# Shaping a minibinder against a DHH family phosphoesterase

Target, a gammaproteobacterial DHH family phosphoesterase or one domain of it: MIYVFGHQNPDSDSICSALVTADWLNMLGKFATPFRLGEITPETAFILQQAGVEAPRLLSEDLSGTSVWLVDFTDAEQGPPSLALSNICL

Starting minibinder, 66 residues: SPETIARSIVILYLMMQRGSKTGELLMKAMVKQLTEEMIEEAEKAFKKKGLDVEKLRELIKKFRSQ

Structure prediction before any mutation:
Amino acid sequence: MIYVFGHQNPDSDSICSALVTADWLNMLGKFATPFRLGEITPETAFILQQAGVEAPRLLSEDLSGTSVWLVDFTDAEQGPPSLALSNICL
Amino acid sequence: SPETIARSIVILYLMMQRGSKTGELLMKAMVKQLTEEMIEEAEKAFKKKGLDVEKLRELIKKFRSQ
Repeated sequence: MIYVFGHQNPDSDSICSALVTADWLNMLGKFATPFRLGEITPETAFILQQAGVEAPRLLSEDLSGTSVWLVDFTDAEQGPPSLALSNICL
Repeated sequence: SPETIARSIVILYLMMQRGSKTGELLMKAMVKQLTEEMIEEAEKAFKKKGLDVEKLRELIKKFRSQ
């Protein structure tokens, strides 16, 4: 499974990026799941509700040995500590 | 923020072009919430990425009429 997520303290572009990137990867025959690293802002939550799109789940799992796809990241320090032990796909 | 919304619009547009249904649903919802300032920022973002601003304007008109 490919874990797709944006930075901590997510905003609308990081949430939307995770959702559509996972959707795109699944269209390509991969197995991708979108996640979030923090609380969704009220603005983002309203957009998801209006679109009828379920919010990504909070990522609380250990990422050791997992495949990850980072969206809206410039630095690994923006992710959870176990990110350094993962297989980063970009 | 208008900049954050603009970046969202770029990503959603690109994924809609690739056939993402999720991208289409999110774009339809977001377009209905856009202010003039947000549209201006989205047009700037399209220009920076080399994307066609007229396509964005057509999309906004289309989804707001639905």

The site is mostly helical. Binder helix 1 runs from the target's acidic D11 and D13 toward its V20 and W24. A short binder loop passes target D23, and helix 2 lies across target C16, L19, V53, A51, I47 and F46.

All structures and binding changes here come from a computational model judging predicted interfaces, not from measurement. Each round mutates the reference, the best binder so far, and is compared with it.

## The leucines around target C16

In round 1, what L26V does, basically, is sharply reduce predicted binding. Binder L26, on helix 2, rests against target C16, L19 and V53, while the variant has no reliable placement. Valine is shorter and branches next to the backbone, so it probably cannot reach into this hydrophobic patch.

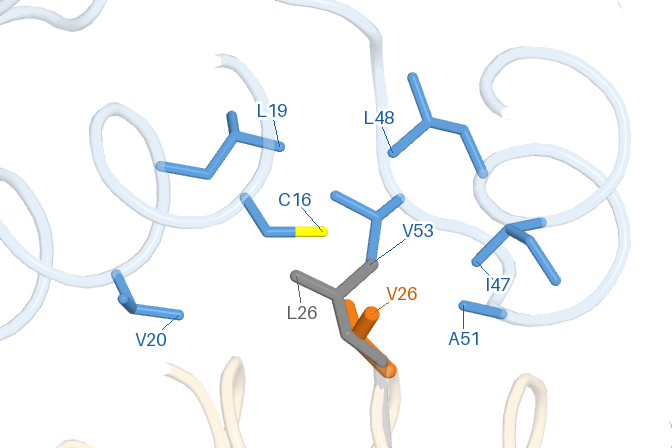
L26V, laid onto the earlier pose by target C16, L19 and V53, with the old side chain gray, the new one orange and target residues blue. Each close-up shows one of several predicted models, with close polar atoms joined by dashes; some don't hold up in repeat predictions, and the text doesn't count them.

Engineered into the reference in round 2, L12F greatly loosens predicted binding. Binder L12, on helix 1, touches target V20; with phenylalanine, the model cannot settle on a complex. Both residues are hydrophobic, so the trouble is more likely the size and rigidity of the ring.

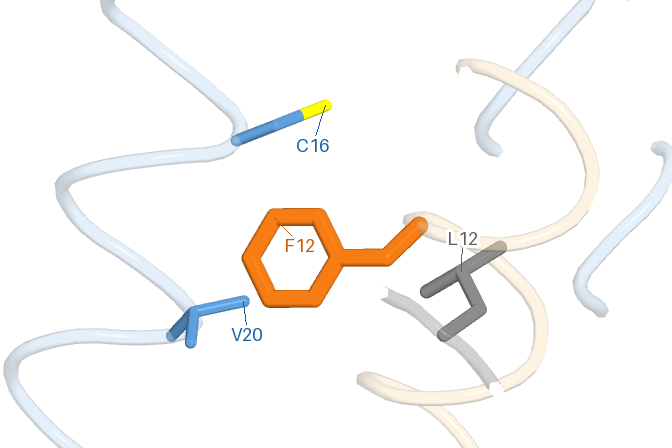
L12F beside target C16 and V20.

## Around target D13 and D23

For round 3, the modeled complex suggests that S8R+I11N+T22V binds far more weakly than the reference. On helix 1, binder S8 trades hydrogen bonds to target S12 and the D13 backbone for an arginine salt bridge to D13, and N11 lacks the contact I11 makes with target S17. On helix 2, V22 keeps a backbone hydrogen bond to target D23 but has no hydroxyl to offer it. The binder shifts, and no single mutation can be blamed.

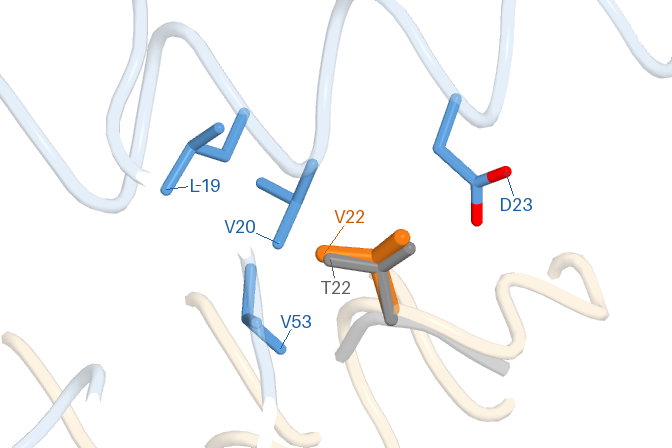
T22V among target L19, V20, D23 and V53.

In round 4, S20V boosts predicted binding. The binder's loop serine gives up a hydrogen bond to target D23, and valine instead nestles against target V20, W24 and M27. Binder T22 also gains contact with target V20 and V53. Covering this nonpolar surface appears to be worth more than a polar bond that water could replace. S20V enters the reference.

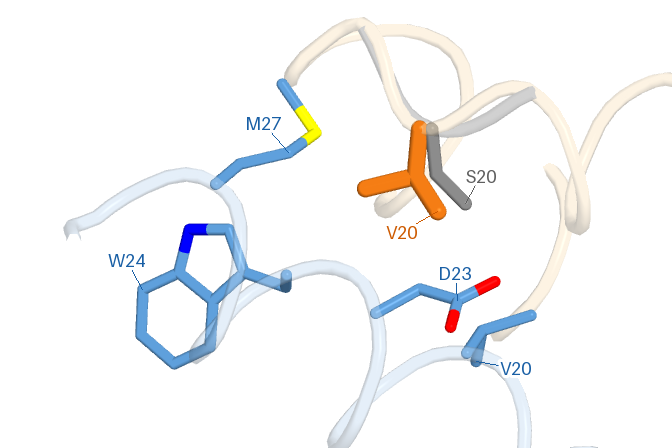
S20V with target V20, D23, W24 and M27.

## The start of helix 1 and its partners on helix 2

Introduced in round 5, T4V+S8G+A29L loosens predicted binding severely. In the reference, binder T4 lies against target D11, S12 and D13, S8 hydrogen-bonds to the latter two, and A29 on helix 2 meets target Q50 and A51. The variant has no dependable pose. Lost hydroxyls, a helix-weakening glycine or crowding at position 29 could each contribute.

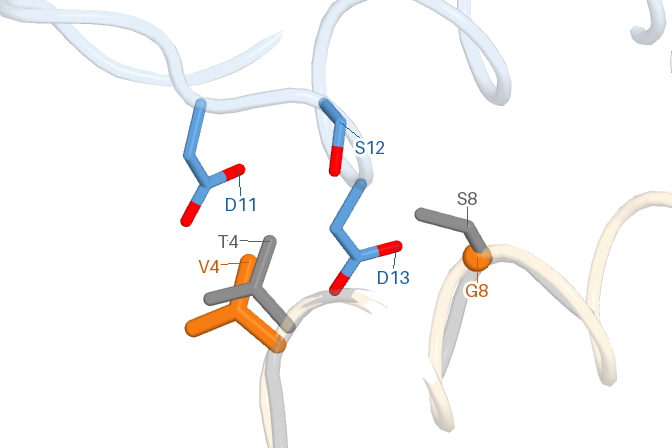
T4V and S8G, laid onto the earlier pose near target D11, S12 and D13.

The round 6 model suggests that R7S+R18A+L25N weakens binding drastically. Binder R7 forms salt bridges with target D11 and D13, R18 at the end of helix 1 leans on target W24, and L25 on helix 2 covers target V53. The replacements are shorter or more polar, and no credible complex emerges. Stripping contacts from widely separated places may leave too little to orient the binder.

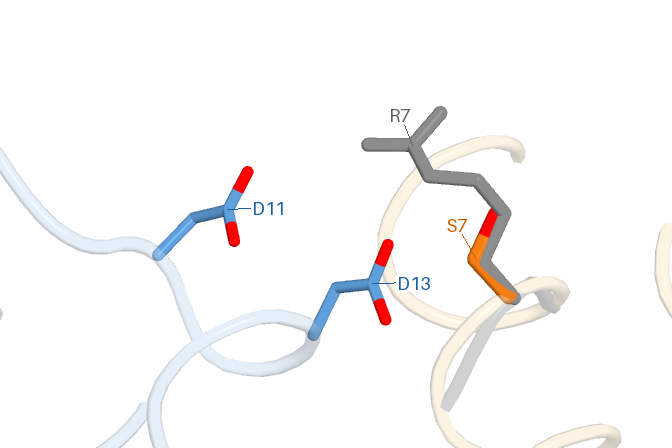
R7S, laid onto the earlier pose opposite target D11 and D13.

What T4S+Q33M does in round 7 is improve predicted binding. Where binder T4 only nestles against the target, S4 hydrogen-bonds to target D11 and the D13 backbone, although binder S8 loses its bond to target S12. On helix 2, Q33 touches target F46 and I47, and M33 touches only I47. A small hydroxyl plausibly suits the polar end and methionine the greasy end, but their shares cannot be separated. Both are carried forward.

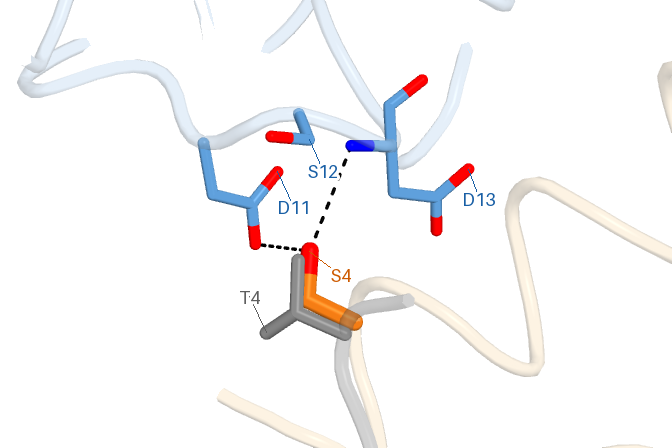
T4S next to target D11, S12 and D13.

## Helix 2 over target V53

Built into the reference in round 8, I5Q+L26F greatly loosens predicted binding. Binder I5 on helix 1 normally touches target E43, and L26 sits against target C16 and V53; the variant cannot be placed with confidence. Together with L26V, this hints that position 26 is particular about shape, though I5Q may share the responsibility.

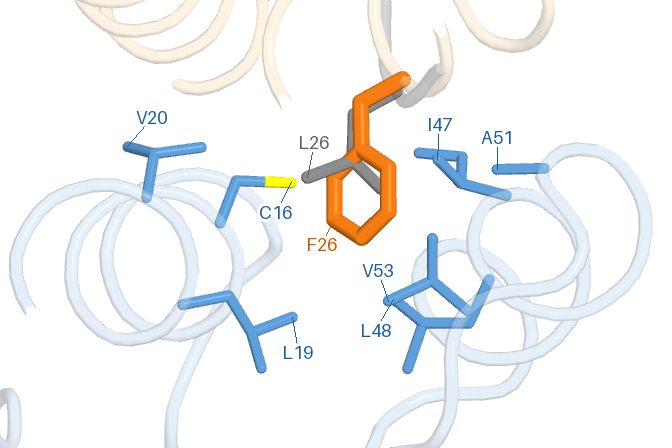
L26F, laid onto the earlier pose among target C16, L19, I47 and V53.

In round 9, the modeled complex suggests that T22N+L25A loosens binding. Like the threonine before it, binder N22 hydrogen-bonds to target D23 and touches V53, but it no longer reaches target V20. Binder A25 meets target A51 instead of V53, and L26 comes off target C16. New contacts, including binder V20 and K21 with target D23, apparently do not make up for the thinner hydrophobic cover.

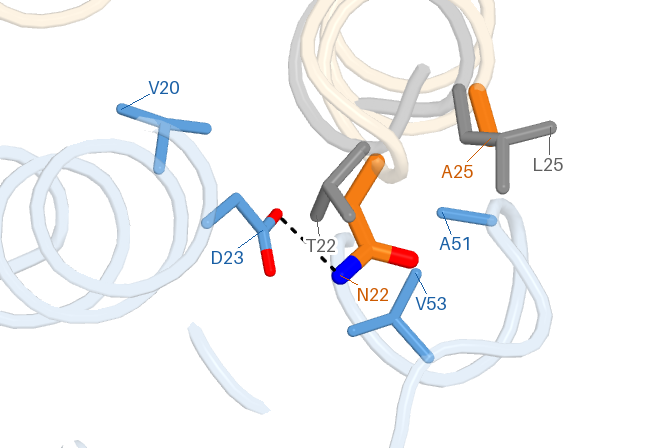
T22N and L25A with target V20, D23, A51 and V53.

In round 10, L25R leaves predicted binding about as it was. The binder's arginine lies against target V53 just as leucine does, presumably using the nonpolar stem of its side chain. The position tolerates a charge, but the reference keeps L25 for now.

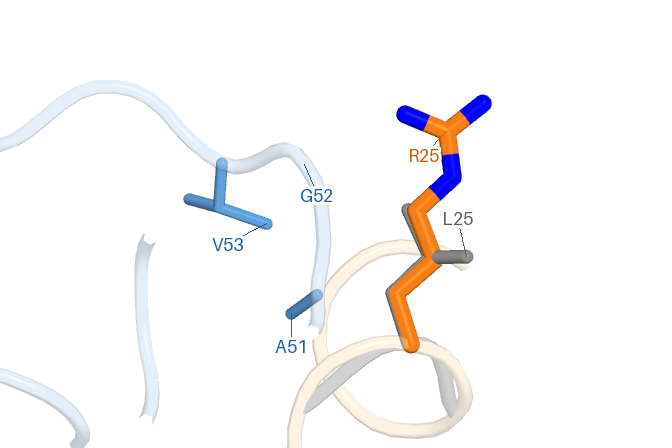
L25R by target A51, G52 and V53.

## The faces toward target V20, W24 and I47

Engineered into the reference in round 11, S8A+R18K+V20I is predicted to loosen binding heavily. Binder A8 loses serine's hydrogen bond to the target D13 backbone and merely grazes target V20 and D23. Binder position 18 moves from target W24 to I47, and position 20 leaves target V20, W24 and M27 for D13. Binder S4 and T22 lose contacts too. Such distant new partners imply a reoriented binder, and the contacts do not reveal which mutation causes it.

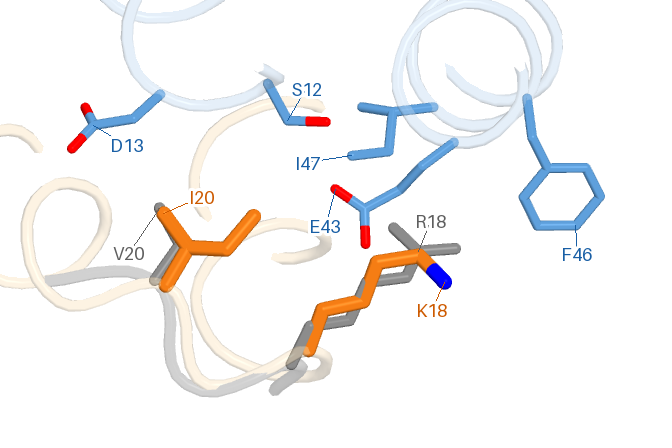
V20I and R18K near target D13, F46 and I47, with the old binder laid onto the new pose.

For round 12, the model suggests that L26M+M33W binds much less tightly. The pose changes: binder position 26 moves from target C16 and V53 to S17 and V20, and position 33 from target I47 to W24. Flexible methionine may hold leucine's place poorly, or tryptophan may be too bulky for the original arrangement.

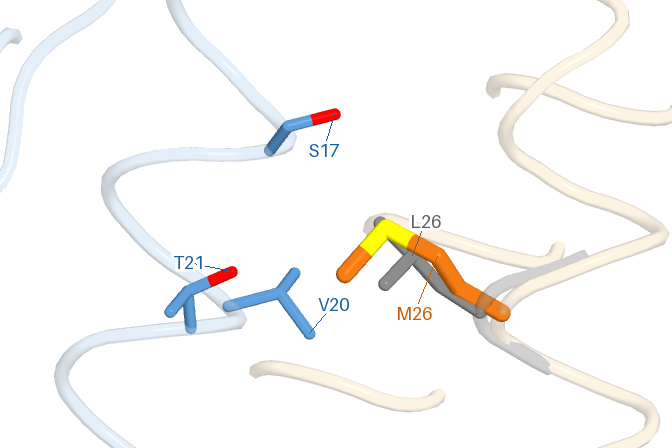
L26M near target S17, V20 and T21, with the old binder laid onto the new pose.

What I11V does in round 13 is leave predicted binding essentially unchanged. Binder I11 only brushes target D13, S17 and V20 in this reference. Valine touches target S17, and binder M15 picks up target T21. So marginal a side chain can seemingly spare a carbon, and I11 stays.

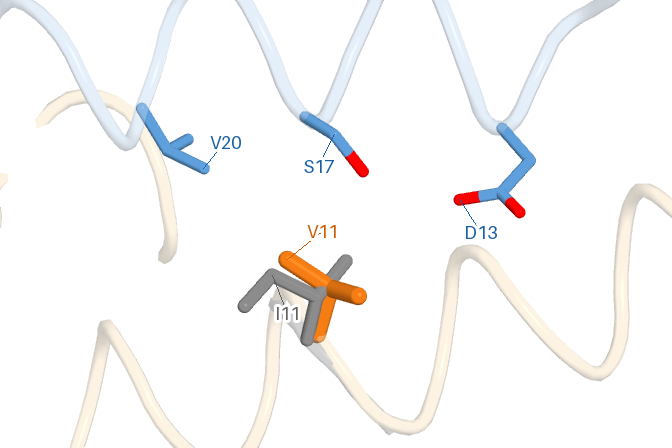
I11V facing target D13, S17 and V20.

Introduced in round 14, L12W+T22I+M33V greatly loosens predicted binding. The reference has binder L12 on target V20, T22 between target V20, D23 and V53, and M33 on target I47; the variant finds no convincing pose. The ring at position 12 is a natural suspect after L12F, but the other mutations are not cleared.

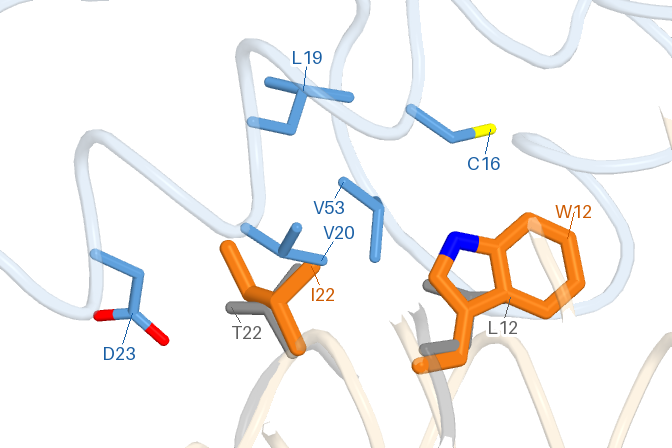
T22I and L12W among target C16, L19, V20, D23 and V53.

## The target's A51–V53 turn and D23

In round 15, the modeled complex suggests that R18K+L25R+M30I tightens binding. Binder K18 keeps arginine's contact with target W24, and I30 on helix 2 keeps methionine's with target I47. Binder R25 still covers target V53 and now also hydrogen-bonds to the backbone of target A51 and G52, where carbonyls at a helix end would welcome a positive donor. Binder L12 gains target C16, A29 gains I47 and M33 gains F46, while S4 loses its hydrogen bond to D11.

Since L25R alone is neutral, the gain seems to need one or both of its companions, perhaps through a subtle reseating of helix 2. All three enter the reference.

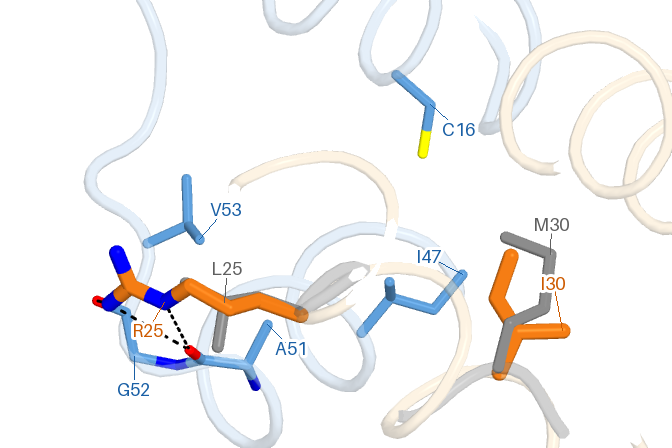
L25R and M30I with target C16, I47, A51, G52 and V53.

In round 16, R7N+M15H+T22K leaves predicted binding roughly level. Binder N7 replaces salt bridges to target D11 and D13 with a hydrogen bond to D13. On helix 1, H15 retains target V20 but not methionine's contacts with T21 and W24. Binder R25 also slips off target V53, and L26 off C16. A new salt bridge from binder K22 to target D23 may offset these losses. The reference is unchanged.

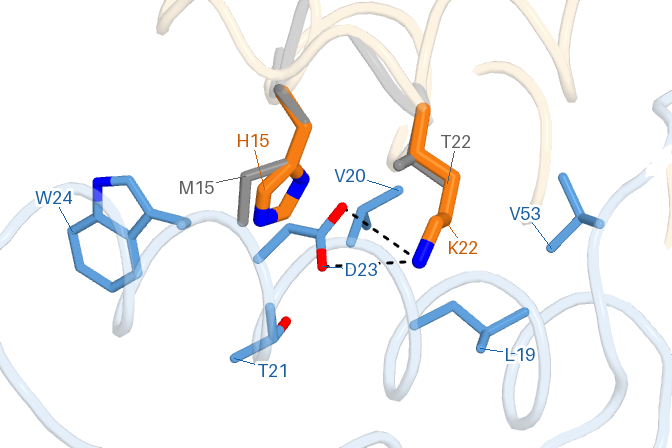
T22K and M15H around target V20, T21, D23, W24 and V53.

Engineered into the reference in round 17, T22L approximately preserves predicted binding. Leucine gives up threonine's hydrogen bond to target D23 and spreads over target L19, V20, D23 and V53. Meanwhile binder L12 loses target C16, and R25 and L26 lose target V53. The larger side chain seems to gain packing at its neighbors' expense, and T22 is retained.

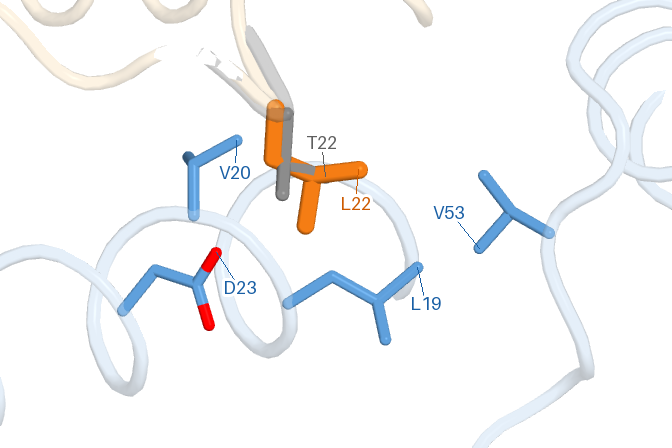
T22L against target L19, V20, D23 and V53.

## What this target wants

The best design is the round 15 reference, T4S+R18K+S20V+L25R+M30I+Q33M. It is predicted to bind far better than the start, with a confidently modeled interface.

Final sequence: SPESIARSIVILYLMMQKGVKTGERLMKAIVKMLTEEMIEEAEKAFKKKGLDVEKLRELIKKFRSQ

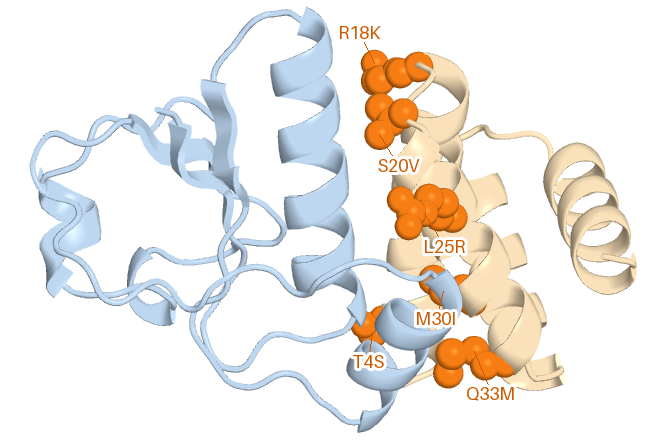
The final complex, with the target pale blue, the binder pale orange and side chains that differ from the start as orange spheres.

The predictions favor a closely fitted aliphatic center: binder L12 and L26 against target C16, V20 and V53, and a loop valine at binder position 20 against target V20, W24 and M27. That valine is the only gain traced to a single mutation. Binder A29, I30 and M33 extend the nonpolar surface around target I47.

At the target's acidic D11–D13 end, the favored design has small hydroxyl side chains at binder positions 4 and 8, plus R7, although asparagine there is tolerated in one combination. At the other edge, binder position 25 appears to want a long side chain that covers target V53, with arginine able to reach the nearby backbone as well. Binder position 22 can meet target D23 through polar bonding or packing, and position 11 accepts valine or isoleucine.

The predictions argue against aromatic rings at binder position 12 and against replacing L26. They also disfavor removing the S8 hydroxyl or shortening position 25, though those changes appear only alongside other mutations.